Nanobody mutations against sulfur reduction protein DsrE

The target is sulfur reduction protein DsrE, or possibly one domain of it: MKITIIVNDAPYGSERAYNALRLADVLLTMEEDAEISVFLLGDAVLCAKKGQNTPQGYYNIEKMLLPILRRGMVMCCQTCIEARGLTKEDLIEGCRVAKLGELGILVLESDKVITF
The binder is a nanobody, numbered straight along its chain, and it starts as: QVQLAETGGGLVQPGGARTLSCAASESIRRMISVGWYRQAPGKPRELVAEIAFGDDIKYGDSLKGRFTISRDNAANTVNLQMNNLAPEDTALYYCNAKALRSNRYYDYWGQGTQVTVSS

Backbone model:
């Protein structure tokens, strides 16, 4: 089963990105053959930025991406990172920089598409 | 697996023209990009031309102005019009398709078609 999760919200401003990544991890754990893709749009591209240092007691979105990067795919919208002054070198290793055409392919091939 | 079949190669005179065609076994509309590469003996494979989503076209640095790439979605082909051919254009020309499938990026290649430019 192929599932694409689209994330629109910035990390730490709401729990939407947090819950999206929690769901992705749960799905990977529940279904060993699941193909999980997380596509980061708009402010959500900041989820993949290196060097996130959260206060004690807060979750860390960068660390939550690690199991997803190992077992699934994490993509950042190219125009979205450029608009925010980011380059590939600013992103956690394993994150792919992708164009909207690649999201279109994911949507067409997925059994489910979930937006946060 | 995407299968790519090149046609249109052969012997051509200097200054001549030739059109290469690549037929794909799957819809080229769903590819990240489709295009042409070439390899002359003893040289690395180099980009000739490619078309990505939104008709975003790139040409190899040494080929500008003489070659035109197009795609025919109805025929499911990618075509390379080559004009003013010279001996340095002699090479094996490969069709290429780049795809995203099952969380993986794939490069698919044809077997190649030889273009030989000689007097």
């Amino acid at each position: 089963m192929k599932i694409t999760i689209i994330v629109n919200d910035a990390p730490y401003g709401s729990e939407r990105a947090y819950n999206a990544l929690r769901l992705a991890d749960v799905l990977l754990t529940m279904e060993e053959d699941a193909e999980i893709s997380v596509f980061l749009l708009g402010d959500a591209v900041l989820c993949a930025k290196k060097g996130q240092n959260t206060p004690q007691g807060y979750y860390n979105i960068e660390k939550m991406l690690l199991p997803i990067l190992r077992r699934g795919m994490v993509m950042c919208c190219q125009t979205c990172i450029e608009a925010r002054g980011l380059t590939k070198e600013d992103l956690i290793e394993g994150c792919r920089v992708a164009k909207l055409g690649e999201l279109g392919i994911l949507v067409l091939e997925s059994d489910k598409v979930i937006t946060f | 697996q995407v299968q790519l079949a090149e046609t249109g190669g052969g012997l051509v005179q200097p200054g001549g023209a030739r059109t290469l065609s690549c037929a794909a076994s799957e819809s080229i509309r769903r590819m990240i990009s489709v295009g042409w590469y070439r390899q002359a003996p003893g040289k690395p494979r180099e980009l000739v031309a490619e078309i990505a989503f939104g008709d975003d076209i790139k040409y190899g640095d040494s080929l500008k102005g003489r070659f035109t790439i197009s795609r025919d979605n109805a025929a499911n082909t990618v075509n390379l019009q080559m004009n003013n051919l010279a001996p340095e254009d002699t090479a094996l020309y490969y069709c290429n398709a780049k795809a995203l499938r099952s969380n993986r990026y794939y490069d698919y290649w044809g077997q190649g078609t030889q273009v030989t430019v000689s007097s």
Everything below, the structures as well as the verdicts on binding, is computed from predicted complexes, and none of it has been measured.

1. Take two mutations together, G to E at position 54 in CDR2 and N to P at position 103 in CDR3. G54 has no steady contact with the target. N103 hydrogen-bonds to the target's K2 and S37 and to the backbone of I36, and it rests against M73. Does this pair reduce the binder's predicted affinity for the target? No, affinity is predicted to increase, and both mutations carry forward into the current lead. E54 only grazes the target's K99, while P103 gives up the hydrogen bonds and sits against E35 and M73. Nearby, the binder's F53 now reaches K99 and E102 as well. A negative charge close to the positive K99 may help, but the pair was tried together, so neither mutation can claim the gain.

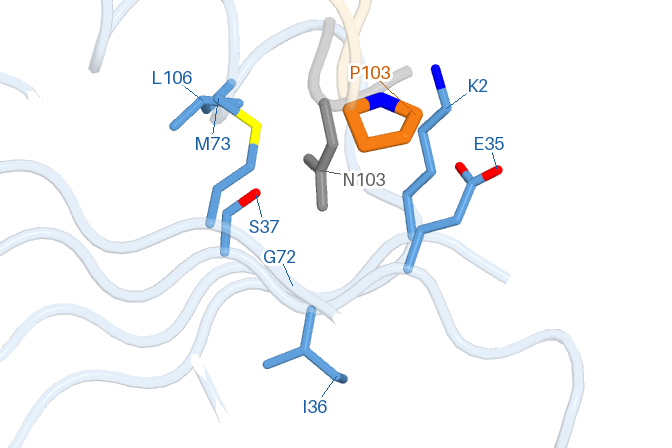
N103P with the target's K2, E35, I36, S37, G72, M73 and L106; the old side chain is gray, the new one orange and the target's residues blue. Dashes in these pictures mark polar contacts in a single prediction; a bond that most other predictions lack is treated as absent in the text.

2. Now we are thinking about F to E at position 53 in CDR2, along with P to K at position 103. In the current lead, F53 lies against the target's K99, G101, E102 and I105, and P103 against E35 and M73. Is it worth it? Probably not; binding is predicted to fall a long way, and the current lead stays. The model finds no settled placement for either new side chain, so there are no contacts to read. One plausible cause is that E53 would bring a negative charge towards the target's own acidic E102.

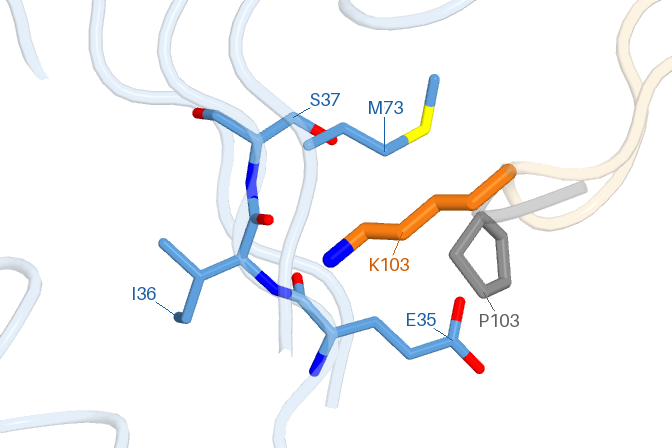
P103K with the target's E35, I36, S37 and M73.

3. Here is another pair: I to M at position 32 in CDR1, with F to L at position 53. I32 touches the target's E102, and F53 covers K99, G101, E102 and I105. Tell me whether the binder is now predicted to bind better or worse than the current lead. Worse, by prediction, so neither mutation is kept. M32 still meets E102, and L53 holds G101, E102 and I105 but lets go of K99. The binder's E54 moves in on K99 and hydrogen-bonds to the backbone of G101, while D56 no longer rests against K99. Leucine is smaller than phenylalanine and has no aromatic ring, which may be part of the loss.

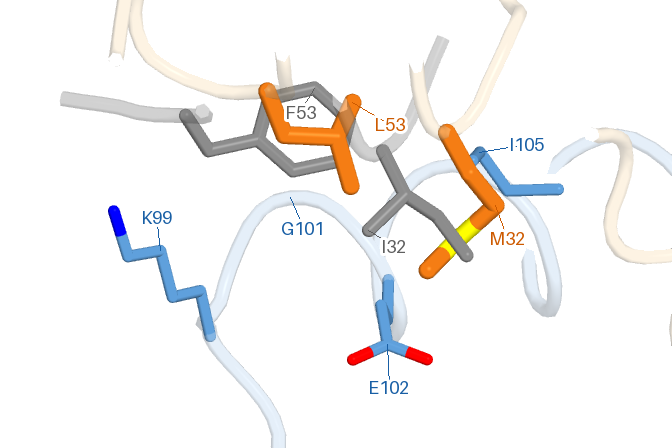
F53L and I32M with the target's K99, G101, E102 and I105.

4. Turn to CDR3, with L to F at position 100 and Y to S at position 105. L100 nestles among the target's M73, E102, I105 and L106. Y105 lies on M73 and R96 and hydrogen-bonds to E102. Should we expect a lower predicted affinity than the current lead's? Yes, the prediction is for a plain drop in affinity, and the lead is unchanged. F100 actually touches more, adding M75 and R96. S105, though, keeps only a hydrogen bond to R96, and P103 loses its hold on E35 and M73. Serine is too small to replace tyrosine's broad ring, which may outweigh what F100 picks up.

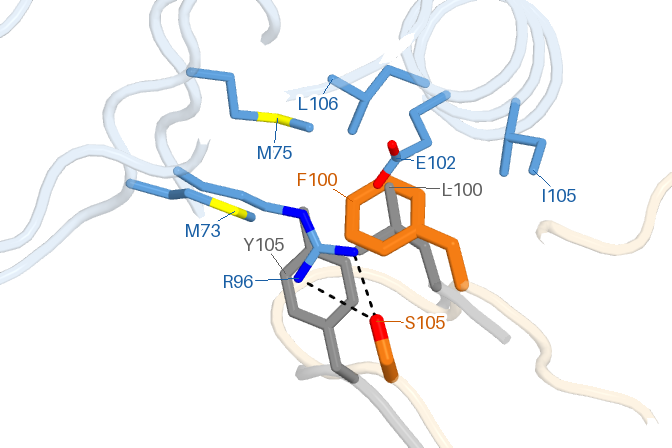
L100F and Y105S with the target's M73, M75, R96, E102, I105 and L106.

5. Next come K to E at position 98 and S to G at position 102, both in CDR3. K98 has no steady contact. S102 hydrogen-bonds through its backbone to the target's K2 and E109, and also to S37. Should this pair be avoided? No, it is predicted to boost binding, and both mutations join the current lead. E98 forms a salt bridge with the target's R96. G102 merely brushes K2, S37, M75 and L106, while P103 gains I36 and G72. The new pairing of opposite charges is the likeliest help, though the two mutations are not separated here.

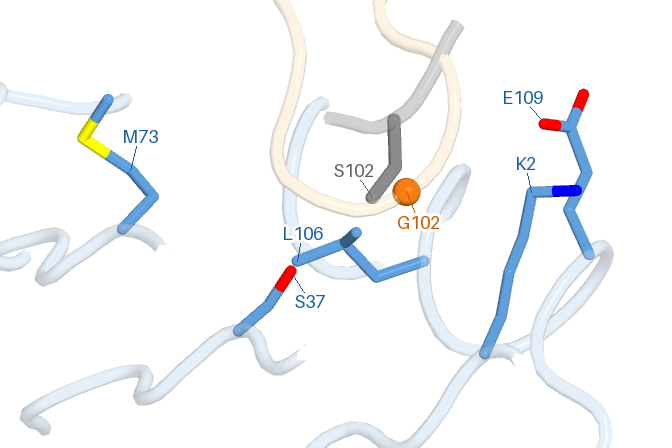
S102G with the target's K2, S37, M73, L106 and E109.

6. What about a larger ring, F to W at position 53, together with Y to S at position 105? F53 still covers the target's K99, G101, E102 and I105. Y105 lies on M73, M75 and R96 and hydrogen-bonds to E102. I'd be grateful if someone could tell me whether this variant loses or gains predicted affinity relative to the current lead. It is predicted to lose a great deal, and the lead stands. Neither new side chain gets a dependable position in the model. Tryptophan may be too bulky for this spot, but S105 could equally be to blame.

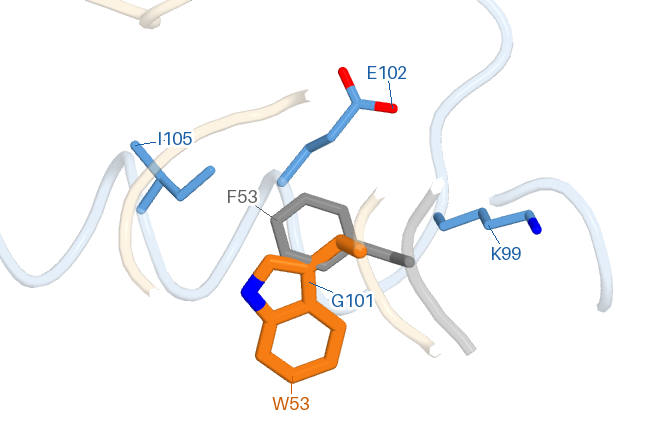
F53W with the target's K99, G101, E102 and I105.

7. Consider I to Q at position 32 with P to L at position 103. I32 touches the target's E102, and P103 sits against E35, I36, G72 and M73. Does the pair reduce the binder's predicted affinity? Yes, affinity is predicted to decrease sharply, and both are dropped. Q32 still meets E102, and L103 keeps everything but I36. The larger changes are next door: the binder's R101 loses its salt bridge with the target's E109, and L100 swaps E102 for M73. Losing that charge pair is a likely contributor.

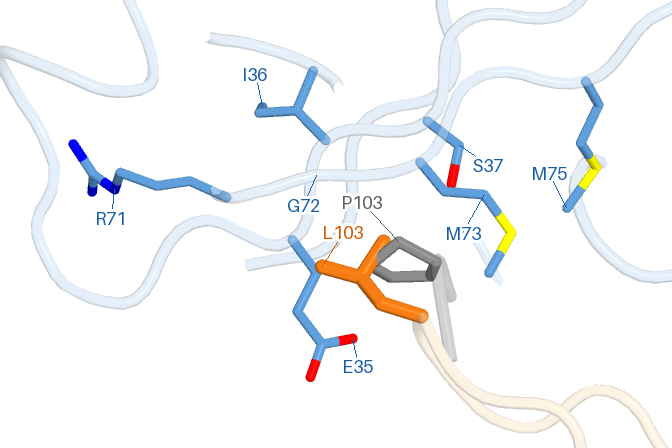
P103L with the target's E35, I36, S37, R71, G72, M73 and M75.

8. Suppose we are thinking about F to V at position 53 and E to L at position 98. F53 spans the target's K99, G101, E102 and I105, and E98 holds the salt bridge with R96. Worth it? Probably not; binding is predicted to fall, and the current lead remains. V53 reaches only G101 and I105, and L98 finds no steady contact. L100 also loses E102 and I105, even though E54 gains K99 and a hydrogen bond to the backbone of G101. An uncharged leucine cannot pair with R96, which may account for some of the drop.

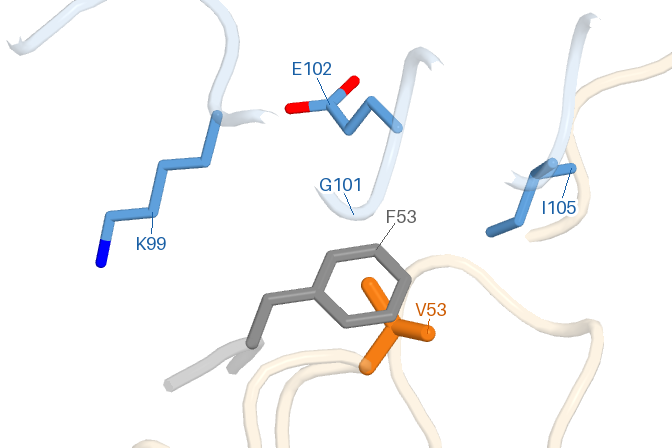
F53V with the target's K99, G101, E102 and I105.

9. Go smaller and more polar at the same place, F to S at position 53, and reverse the charge with E to R at position 98. The old contacts are those of the last step: F53 across K99, G101, E102 and I105, E98 paired with R96. Tell me, is the binder now predicted to bind better or worse than the current lead? Much worse, by prediction, and nothing is carried forward. S53 has no steady contact, and R98 sits near the target's R96 with the same charge. L100 loses I105 and Y105 loses M73. Repulsion between the two arginines probably hurts, as may the missing ring at 53.

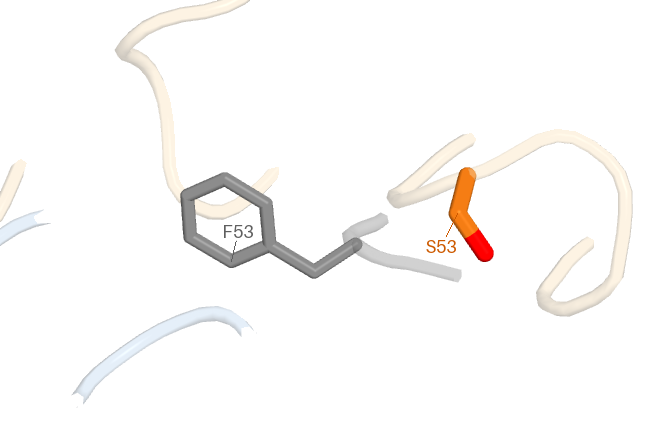
F53S, with the old binder laid onto the new pose and no target residue close enough to be drawn.

10. Back to position 100, with L to F there and P to V at position 103. L100 touches the target's M75, E102, I105 and L106, and P103 touches E35, I36, G72 and M73. Would one anticipate a predicted affinity below the current lead's? Yes, far below it in the prediction, so the lead holds. Yet V103 keeps all four of its contacts, and F100 keeps its own and adds M73. The losses lie elsewhere: R101 lets go of E109, and Y105 loses M75 and its hydrogen bond to E102. Perhaps the bulkier ring at 100 disturbs its neighbours.

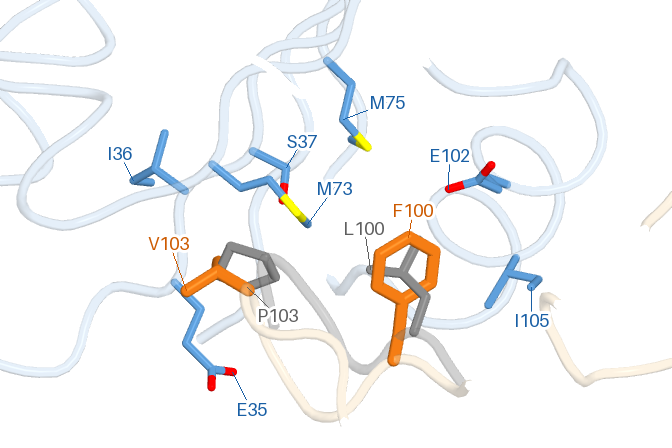
L100F and P103V with the target's E35, I36, S37, M73, M75, E102 and I105.

11. Now I to K at position 32 and G to Q at position 102. I32 rests on the target's E102, while G102 makes only light contact with K2, S37, M75 and L106. Should these be avoided? Yes, predicted binding drops heavily, and the lead is unchanged. This is instructive, because Q102 gathers a whole set of contacts: K2 and L106, hydrogen bonds to S37 and S110, and more to the backbone of I3 and E35. K32 still touches E102. P103, however, loses I36 and G72. A long side chain where glycine had none may crowd the loop, so a longer list of contacts need not mean a better interface.

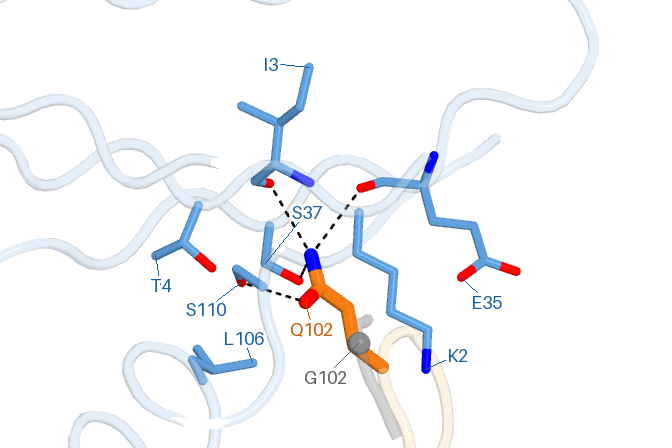
G102Q with the target's K2, I3, T4, E35, S37, L106 and S110.

12. Try R to K at position 30 in CDR1 with G to L at position 102. R30 lies on the target's L108 and forms a salt bridge with E109; G102 has only its light touches on K2, S37, M75 and L106. I'd be glad to hear whether this variant loses or gains predicted affinity against the current lead. It is predicted to lose heavily, and neither mutation is kept. K30 just grazes I105, and L102 settles on K2, L106 and E109. R101 loses its salt bridge with E109, and L100 loses M75 and E102. With both arginines' charge pairs to E109 gone, the predicted loss is unsurprising, though L102's added bulk may matter too.

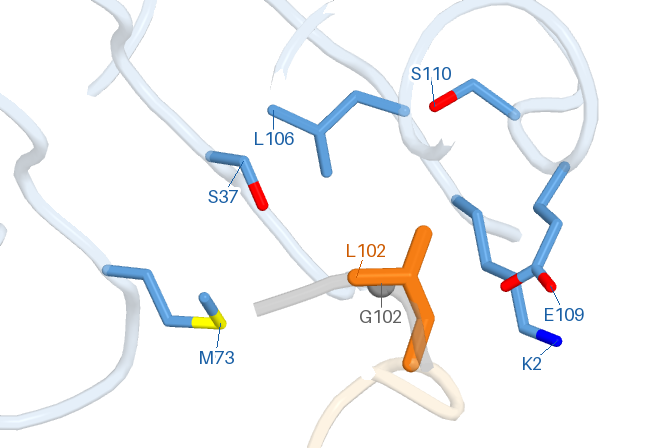
G102L with the target's K2, S37, M73, L106, E109 and S110.

13. A single mutation this time, I to V at position 32, where I32 touches the target's E102. Does it reduce the binder's predicted affinity? No, affinity is predicted to increase, and V32 enters the current lead. The contact is the same as before, with E102, and nothing else shifts. The contacts therefore don't explain the gain. Valine is slightly smaller and just as greasy, which at least shows that the spot tolerates a trim.

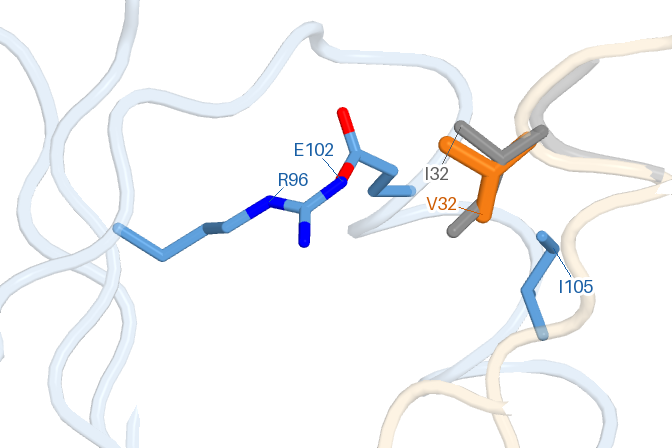
I32V with the target's R96, E102 and I105.

14. We might also think about L to R at position 100, on its own. L100 sits among the target's M75, E102, I105 and L106. Worth it? Probably not; a large fall in binding is predicted, and the lead stays. The model cannot place R100 with any confidence. A likely reason is that a charged side chain is poorly suited to a patch made largely of M75, I105 and L106.

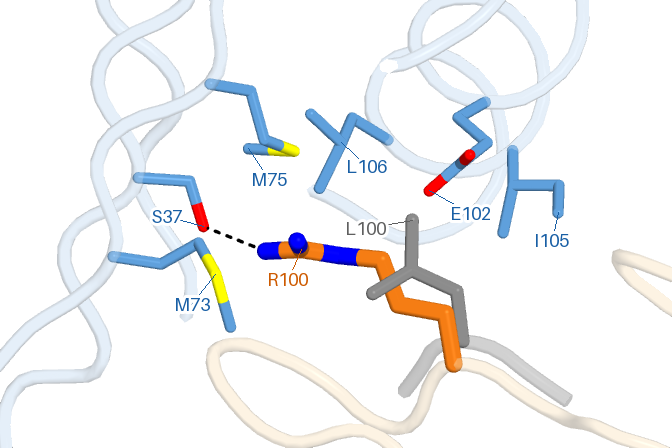
L100R with the target's S37, M73, M75, E102, I105 and L106.

15. Next door, R to P at position 101, again alone. R101 holds the salt bridge with the target's E109. Tell me whether the binder comes out better or worse than the current lead in the prediction. Far worse, and R101 stays. P101 offers only a backbone hydrogen bond to K2. The binder's R30 does pick up a salt bridge with E109, but L100 trades M75 for M73 and P103 loses G72. Proline carries no charge to offer E109, and R30's substitute pairing evidently doesn't make up the difference in the prediction.

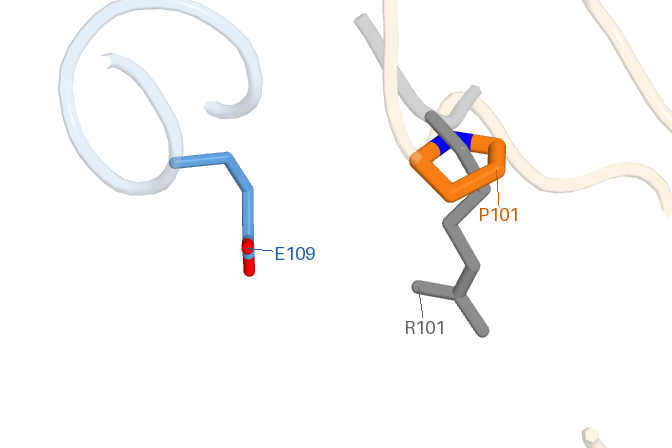
R101P with the target's E109.

16. How much does one hydroxyl matter? Take Y to F at position 105. Y105 lies on the target's M75, R96 and E102 and hydrogen-bonds to E102. Would one anticipate a lower predicted affinity than the current lead's? Yes, affinity is predicted to fall, and tyrosine is retained. F105 rests on M73 and R96 but no longer meets E102. The salt bridge between E98 and R96 is lost too, as is L100's contact with M75. Phenylalanine keeps the ring but has no hydroxyl for the hydrogen bond, which probably explains part of the loss.

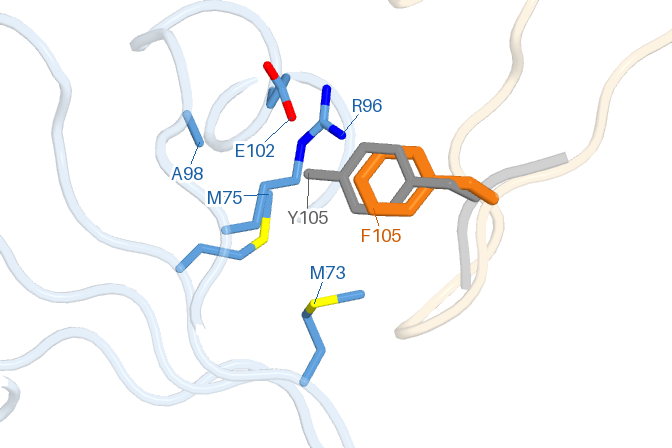
Y105F with the target's M73, M75, R96, A98 and E102.

17. Now put V to F at position 32 together with L to K at position 100. V32 touches the target's E102, and L100 sits among M75, E102, I105 and L106. Should this pair be avoided? Yes, predicted binding drops severely, and the lead is left as it was. Neither new side chain settles in the model. K100 would again bring a positive charge to a largely greasy patch, as R100 did alone, though F32 may share the blame.

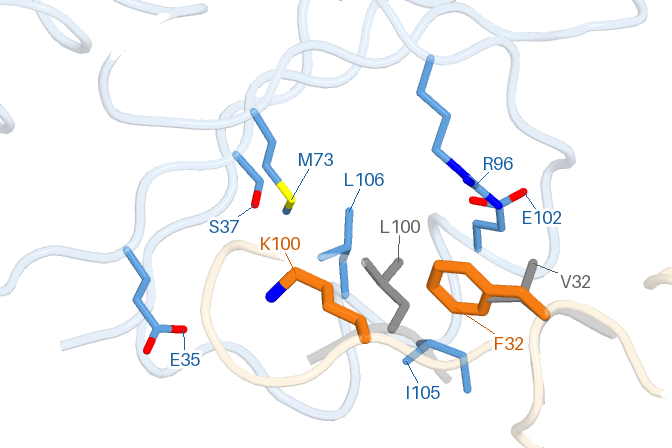
L100K and V32F with the target's E35, S37, M73, R96, E102, I105 and L106.

The overall best is therefore the lead from step 13, carrying I32V, G54E, K98E, S102G and N103P, and it is predicted to bind far better than the starting design: QVQLAETGGGLVQPGGARTLSCAASESIRRMVSVGWYRQAPGKPRELVAEIAFEDDIKYGDSLKGRFTISRDNAANTVNLQMNNLAPEDTALYYCNAEALRGPRYYDYWGQGTQVTVSS

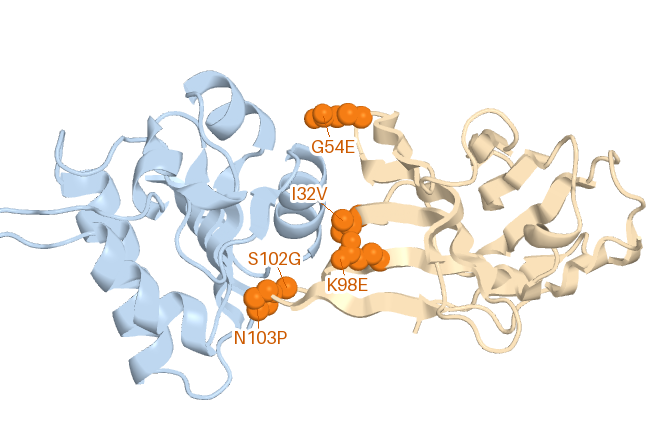
The whole final complex, with the target pale blue, the binder pale orange and the side chains that differ from the start shown as orange spheres.

So what does this target want from a binder, as far as the predictions go? They favor a greasy core ringed by well-matched charges. At 53 they favor phenylalanine, over K99, G101, E102 and I105; E, L, W, V and S all fared worse, though always alongside another mutation. At 100 they favor leucine against M75, I105 and L106. Arginine alone was costly there, and lysine and phenylalanine fell in pairs. At 105 they favor tyrosine, for its ring and its hydrogen bond to E102.

Around that core, the predictions favor acids facing the target's K99 and R96, with D56 and E98 in those roles, and an arginine at 101 facing E109. At 32 a small greasy valine does best. Glycine at 102 and proline at 103 belong to the best design, but each arrived with a partner and every replacement was tested in a pair, so their own shares remain uncertain.

What the predictions advise against is positive charge at 100, like charges facing R96, and giving up R101. They also warn against judging a mutation by its number of contacts alone: F100 and Q102 both touched more of the target, in variants whose predicted affinity nonetheless fell.